A nanobody against a TfoX N-terminal domain-containing protein

The starting design was a nanobody (VHH) modelled against a TfoX N-terminal domain-containing protein from Nitrosomonadales. Nothing was measured in the laboratory: all structures and binding outcomes are computational predictions.

Target: MSSTHNEFVDYVVGLMADWAAVSARRMFGGYGLYREGLMFALVADDELFFKTDAGNVTHFERAGSRPFVYQSQTRTVQMSYWSAPESSLESPAEMSAWCQSAYGAALRALAAKAGKPAKGKHK

Starting design: QWQLVESGGGLVQAGGSLRLSCTASGFDVSDFRMGWYRQTAGNEREWVAFILGRKKTIYADSVKGRFTISRDNAKNTVYLQMNSLKPEDTAVYYCAARNQGLTFVSWGQGTPVTVSS

Numbering is sequential along each chain and follows no antibody scheme. The binder's framework lay against a target helix, with Trp47 resting on the target's Glu7, Phe8 and Tyr11. The binder's Ala60, Asp61 and Ser62 gathered around that same Glu7. In CDR2, Phe50, Leu52 and Ile58 covered a largely nonpolar surface including the target's Phe8, Tyr11 and Leu89. Acidic target residues nearby formed salt bridges with the binder's Arg33, Arg54 and Arg98. Each round altered the working design, meaning the best so far, and was judged against it.

1. R33N replaced the CDR1 arginine that formed salt bridges with the target's Glu47 and Glu86. The variant was a far poorer predicted binder and was set aside. It could not be placed reliably on the target, probably because asparagine lacks both the reach and the charge of arginine.

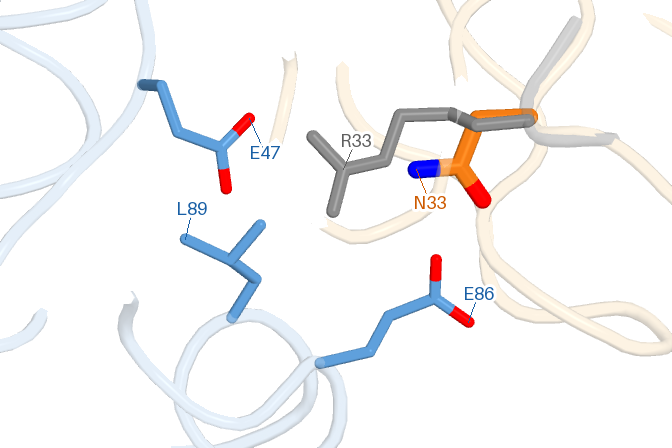
R33N overlaid on the earlier pose, with the old side chain gray, the new one orange, and target Glu47, Glu86 and Leu89 blue. The close-ups each come from a single predicted structure, whose polar contacts are dashed; the text counts only contacts that most of the models share.

2. L102W enlarged a CDR3 leucine that had no consistent contact with the target. This gave a much poorer predicted binder, with no dependable binding pose. The bulky indole may have crowded the target or distorted the loop, since even a residue without contacts can have little room to grow.

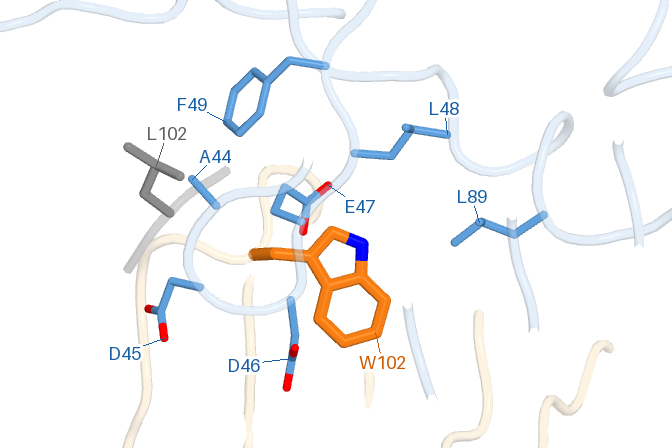
L102W overlaid on the earlier pose, near target Asp45, Asp46, Glu47 and Phe49.

3. Y59D put an aspartate in place of a CDR2 tyrosine that only grazed the target's Tyr11. The result was a far poorer predicted binder whose position was uncertain. So slight a contact does not explain the loss. The ring may have supported the nanobody's own structure, or the added negative charge may have suited this acidic site badly.

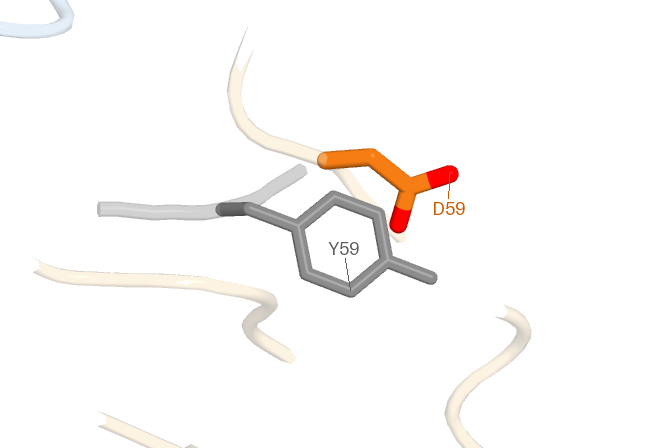
Y59D, with no target residue close enough to be drawn.

4. I58V trimmed one carbon from a CDR2 side chain lying against the target's Tyr11 and Leu89. Valine made a poorer predicted binder, though the drop was smaller than in the preceding rounds. No reliable pose emerged. The shorter side chain plausibly filled this hydrophobic patch less completely.

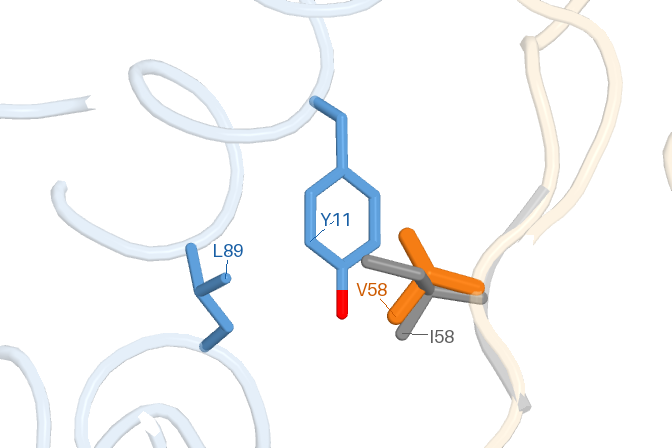
I58V overlaid on the earlier pose, beside target Tyr11 and Leu89.

5. G101R added a long, positive side chain to CDR3, where glycine had brushed the target's Glu47. The variant was a much poorer predicted binder and had no well-defined placement. Any attraction to the glutamate was probably outweighed by bulk or by a change in loop shape.

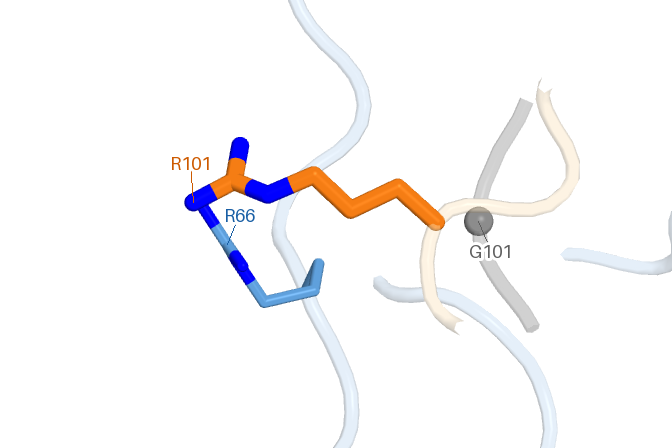
G101R overlaid on the earlier pose, beside target Arg66.

6. L52H exchanged the CDR2 leucine that rested on the target's Glu86 and Leu89 for histidine. A far poorer predicted binder resulted, and its contacts could not be assigned with confidence. A flat, polar ring was likely a poor substitute for branched hydrocarbon against the target's leucine.

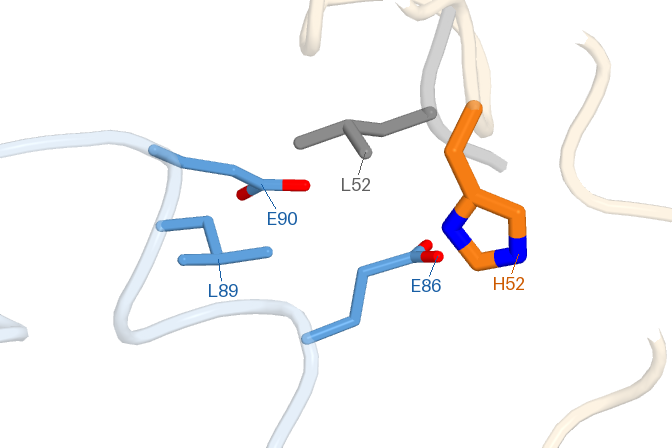
L52H overlaid on the earlier pose, with target Glu86, Leu89 and Glu90.

7. R98Y replaced a CDR3 arginine that hydrogen-bonded to the backbone of the target's Asp45 and formed a salt bridge with its Glu47. With tyrosine, the design was a far poorer predicted binder, lacking a trustworthy pose. Tyrosine can donate a hydrogen bond, but presumably could not stand in for a flexible, positive side chain along this acidic stretch.

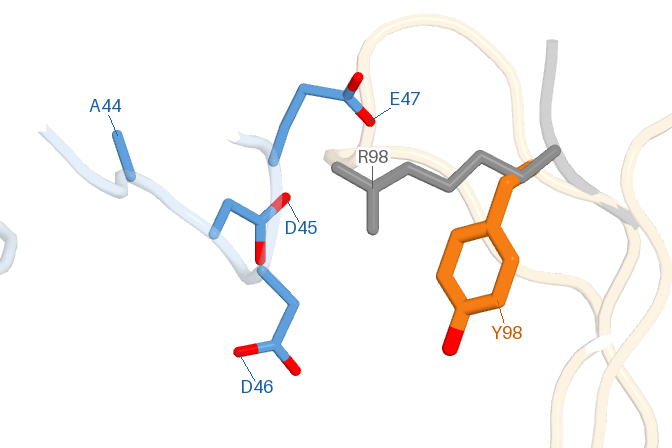
R98Y overlaid on the earlier pose, with target Ala44, Asp45, Asp46 and Glu47.

8. R98V put a small hydrophobic residue at the same position, where arginine had reached the target's Asp45 and Glu47. This too was a much poorer predicted binder with no settled pose. As neither a large nor a small neutral residue served, arginine's charge and hydrogen bonding were the likely requirements.

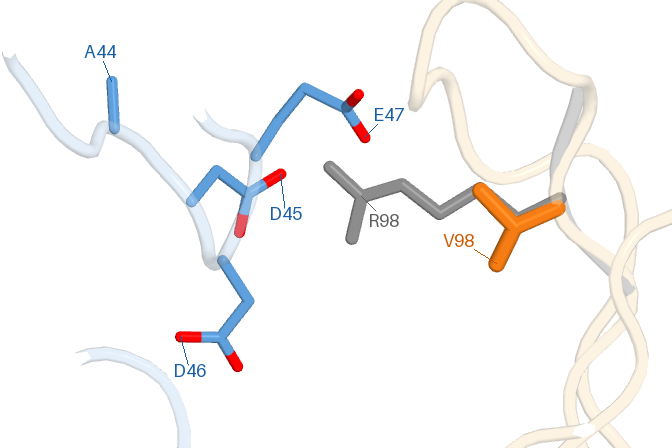
R98V overlaid on the earlier pose, with target Ala44, Asp45, Asp46 and Glu47.

9. L52R introduced a positive charge where leucine lay against the target's Glu86 and Leu89. It produced a far poorer predicted binder that could not be positioned reliably. Together with L52H, this suggested that the position needed a compact nonpolar side chain despite the glutamates nearby.

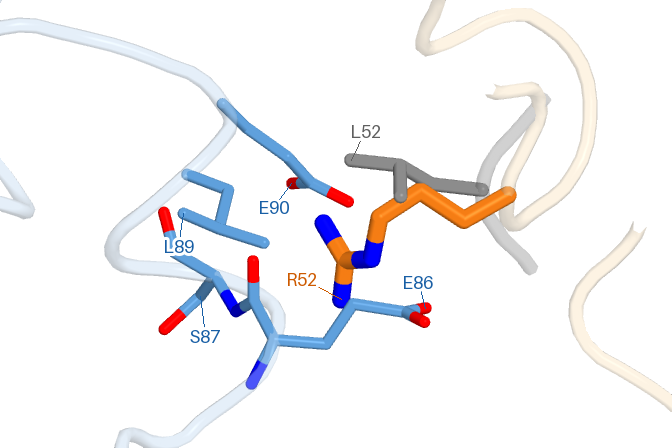
L52R overlaid on the earlier pose, with target Glu86, Ser87, Leu89 and Glu90.

10. F50I removed the CDR2 ring that met the target's Phe8. The variant was a far poorer predicted binder, so the starting sequence remained the working design. No convincing pose was found. Because isoleucine is also hydrophobic, the size and flat face of phenylalanine probably mattered.

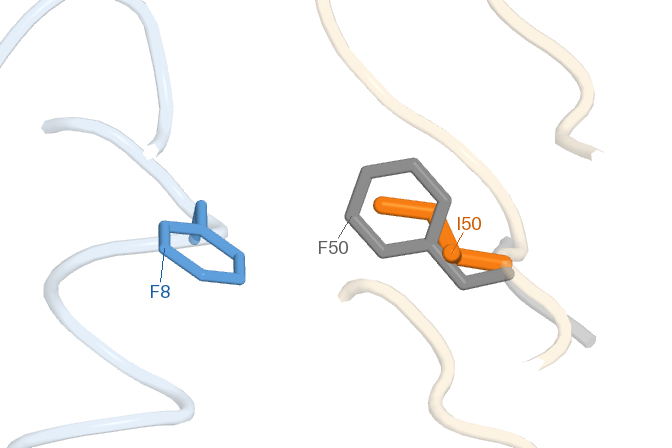
F50I overlaid on the earlier pose, beside target Phe8.

11. T103P placed a proline in CDR3, where threonine had made no lasting contact with the target. This was a far better predicted binder and became the working design. Proline made no steady contact either, but the binder's Tyr37 now lay against and hydrogen-bonded to the target's Asp46, and the binder's Arg98 gained a hydrogen bond to that aspartate's backbone. Proline restricts backbone rotation, so it may have held CDR3 in a shape that let other residues engage.

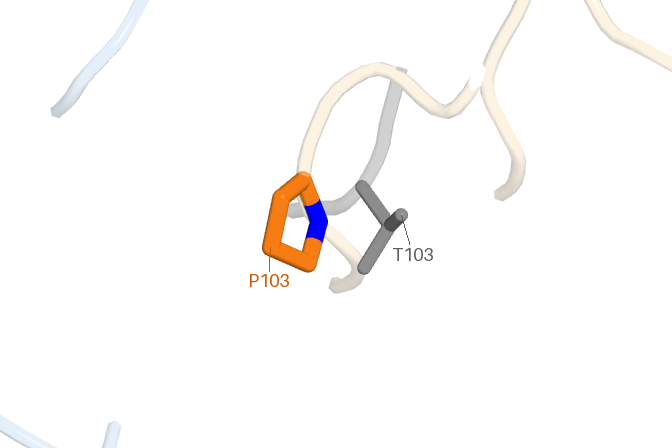
T103P, with no target residue close enough to be drawn.

12. G101Y replaced the CDR3 glycine whose backbone now hydrogen-bonded to the target's Glu47. The outcome was a much poorer predicted binder without a dependable pose, and glycine stayed. Tyrosine and arginine differ chemically but are both large, which pointed to limited space at this position.

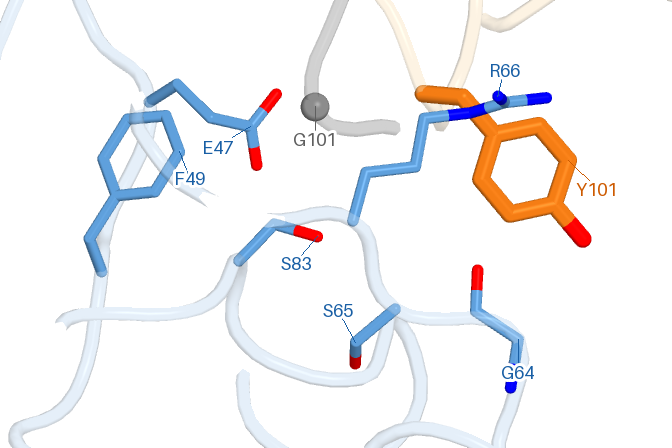
G101Y overlaid on the earlier pose, among target Glu47, Phe49, Arg66 and Ser83.

13. R33S and Y59L were made together. The arginine had paired with the target's Glu47 and Glu86, while the tyrosine had only skimmed its Tyr11. The pair gave a far poorer predicted binder of uncertain placement and was dropped. Shortening Arg33 was a plausible cause, given round 1, but the effects of the two replacements could not be separated.

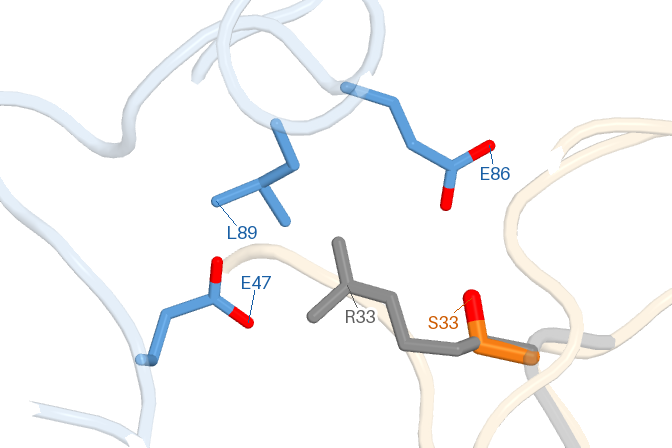
R33S overlaid on the earlier pose, with target Glu47, Glu86 and Leu89.

14. G53R added a side chain in CDR2, where the glycine backbone hydrogen-bonded to the target's Glu86. The variant was a better predicted binder and was carried forward. Arg53 kept the backbone bond and added a salt bridge to the same glutamate. Elsewhere, the binder's Gln100 gained a hydrogen bond to that glutamate's backbone, and its Ser62 lost a backbone hydrogen bond to the target's Glu7. The gain probably came from adding a complementary charge without giving up an existing side chain.

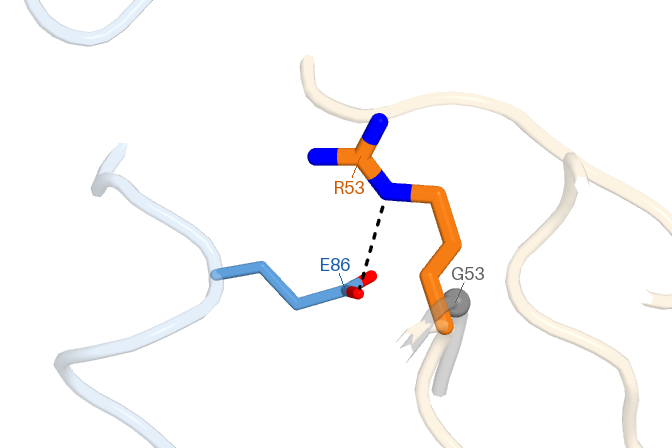
G53R beside target Glu86.

15. R53K and I58Y changed both the arginine bound to the target's Glu86 and the isoleucine resting on its Tyr11 and Leu89. Together they made a much poorer predicted binder with no reliable pose, and neither was kept. Lysine preserves the charge, so crowding by tyrosine was a reasonable suspicion, although neither replacement was tested alone.

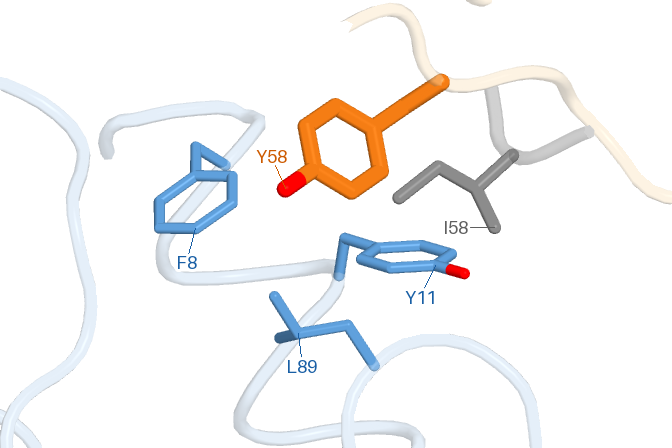
I58Y with target Phe8, Tyr11 and Leu89.

16. K55G and G101S altered a CDR2 lysine with no steady target contact and the CDR3 glycine, which by then lightly touched the target's Glu47, Phe49, Arg66 and Ser83. A better predicted binder resulted, and both replacements entered the working design. Gly55 made no consistent contact, and Ser101 only grazed the target's Gly64 and Arg66. Elsewhere, the binder's Arg33 lost its salt bridges and settled against the target's Leu89, while the binder's Lys56 gained a hydrogen bond to that leucine's backbone. The binder's Arg53 now also leaned on target Glu86, and its Tyr37 lost the hydrogen bond to target Asp46. The loops may have reseated, but this mixed exchange did not clearly explain the gain, and neither replacement could be credited alone.

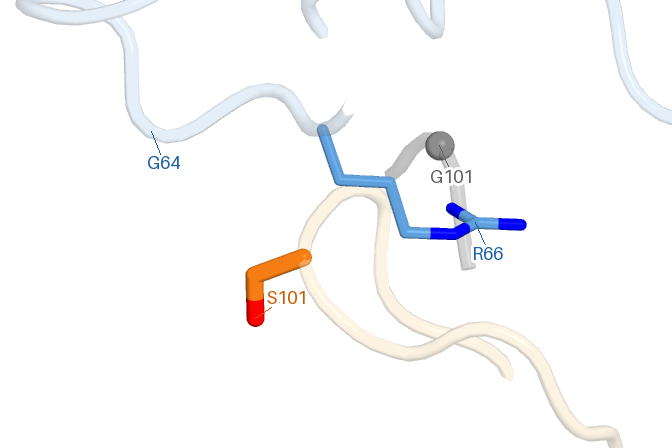
G101S, with the earlier binder overlaid on the new pose, near target Gly64 and Arg66.

17. N99H replaced a CDR3 asparagine in marginal contact with the target's Glu47 and Arg66. The variant was about as good a predicted binder as the working design, which was retained. Histidine brushed the same residues, suggesting that neither side chain contributed much.

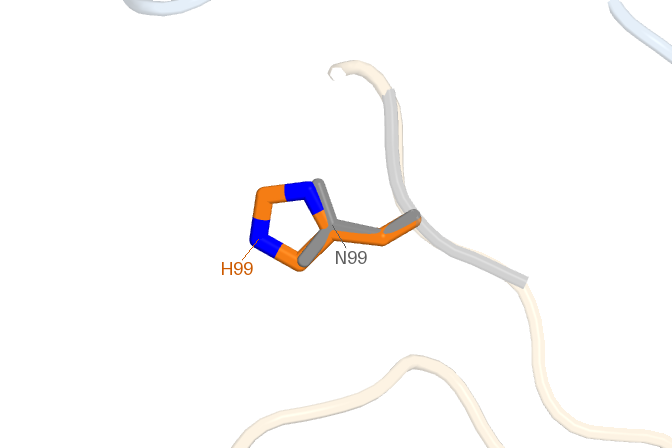
N99H, with no target residue close enough to be drawn.

18. R33H and F50V changed the arginine now lying on the target's Leu89 and the phenylalanine against its Phe8. This was a far poorer predicted binder and was not kept. His33 only skimmed target Glu86, Val50 had no steady contact, and the binder's Lys56 lost its hydrogen bond to the target's Leu89 backbone. New salt bridges joined binder Glu44 to target Arg26 and binder Arg54 to target Glu90, and binder Arg98 bonded to the backbone of target Asp46. These polar gains apparently could not offset the lost packing. Either replacement could have been responsible, as rounds 1 and 10 suggested.

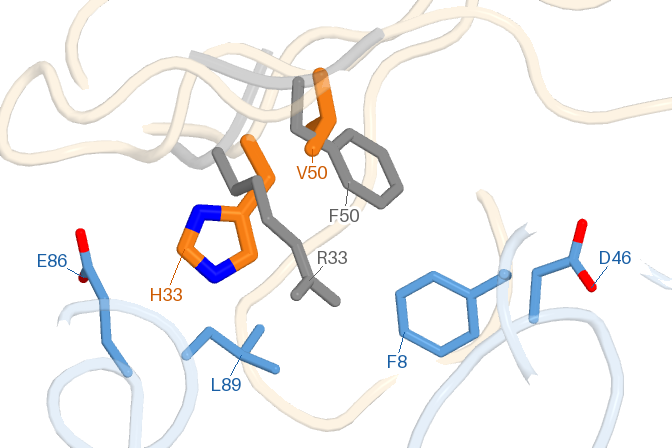
R33H and F50V with target Phe8, Asp46, Glu86 and Leu89.

19. L102I swapped in an isomer of the CDR3 leucine, whose backbone now hydrogen-bonded to the target's Arg66. The two designs were comparable predicted binders, and leucine stayed. Isoleucine kept the bond, probably because a backbone contact tolerates a side chain of similar size, whereas the tryptophan tried earlier was much larger.

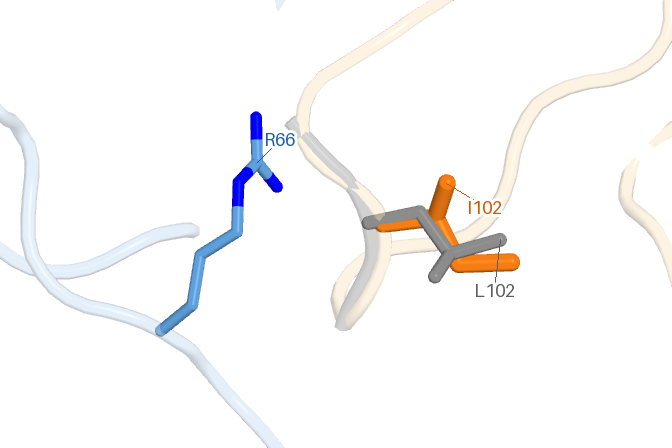
L102I beside target Arg66.

The best design overall was that of round 16, carrying G53R, K55G, G101S and T103P. It was a far better predicted binder than the start, and its interface was modelled with confidence.

Final design: QWQLVESGGGLVQAGGSLRLSCTASGFDVSDFRMGWYRQTAGNEREWVAFILRRGKTIYADSVKGRFTISRDNAKNTVYLQMNSLKPEDTAVYYCAARNQSLPFVSWGQGTPVTVSS

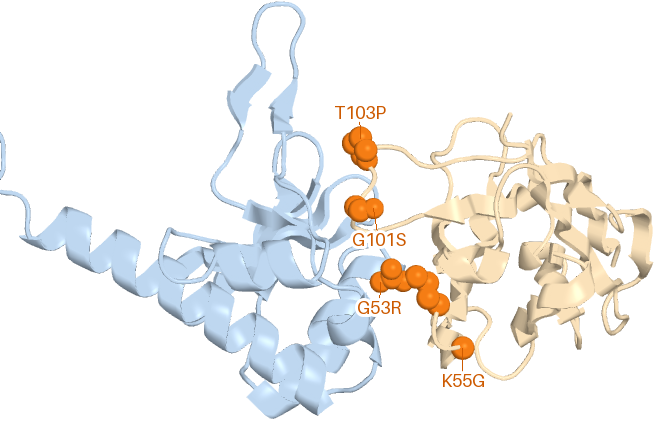
The final complex, with the target pale blue, the binder pale orange, and side chains that differ from the start as orange spheres.

Against this target, the predictions favor a closely fitted nonpolar core: the binder's Trp47, Phe50, Leu52 and Ile58 over the target's Phe8, Tyr11 and Leu89. They favor an aromatic ring at position 50, leucine over polar or charged residues at 52, and the full isoleucine side chain at 58. Trp47 was never varied, nor were binder residues 60 to 62, which held the target's Glu7.

Around that core, the predictions favor long, positive side chains facing the acidic surface, with binder Arg53 at target Glu86, binder Arg98 at the target's Asp45 backbone, and the unvaried Arg54 and Lys56 at target Glu90. Arginine is also preferred at binder position 33, although its final contact was with target Leu89, so its length may matter as much as its charge.

In CDR3, the predictions favor proline at 103, a small residue at 101 and a leucine-sized one at 102. In the final model, that loop laid Pro103 against target Arg66 and let Gln100 hydrogen-bond with the target's Ala63, Ser65, Arg66, Ser83 and Glu86. The changes predicted to weaken binding, and so to be avoided, are added bulk at binder positions 101 or 102, aspartate at 59, loss of arginine at 33 or 98, and trading core packing for charge merely because a target glutamate lies nearby.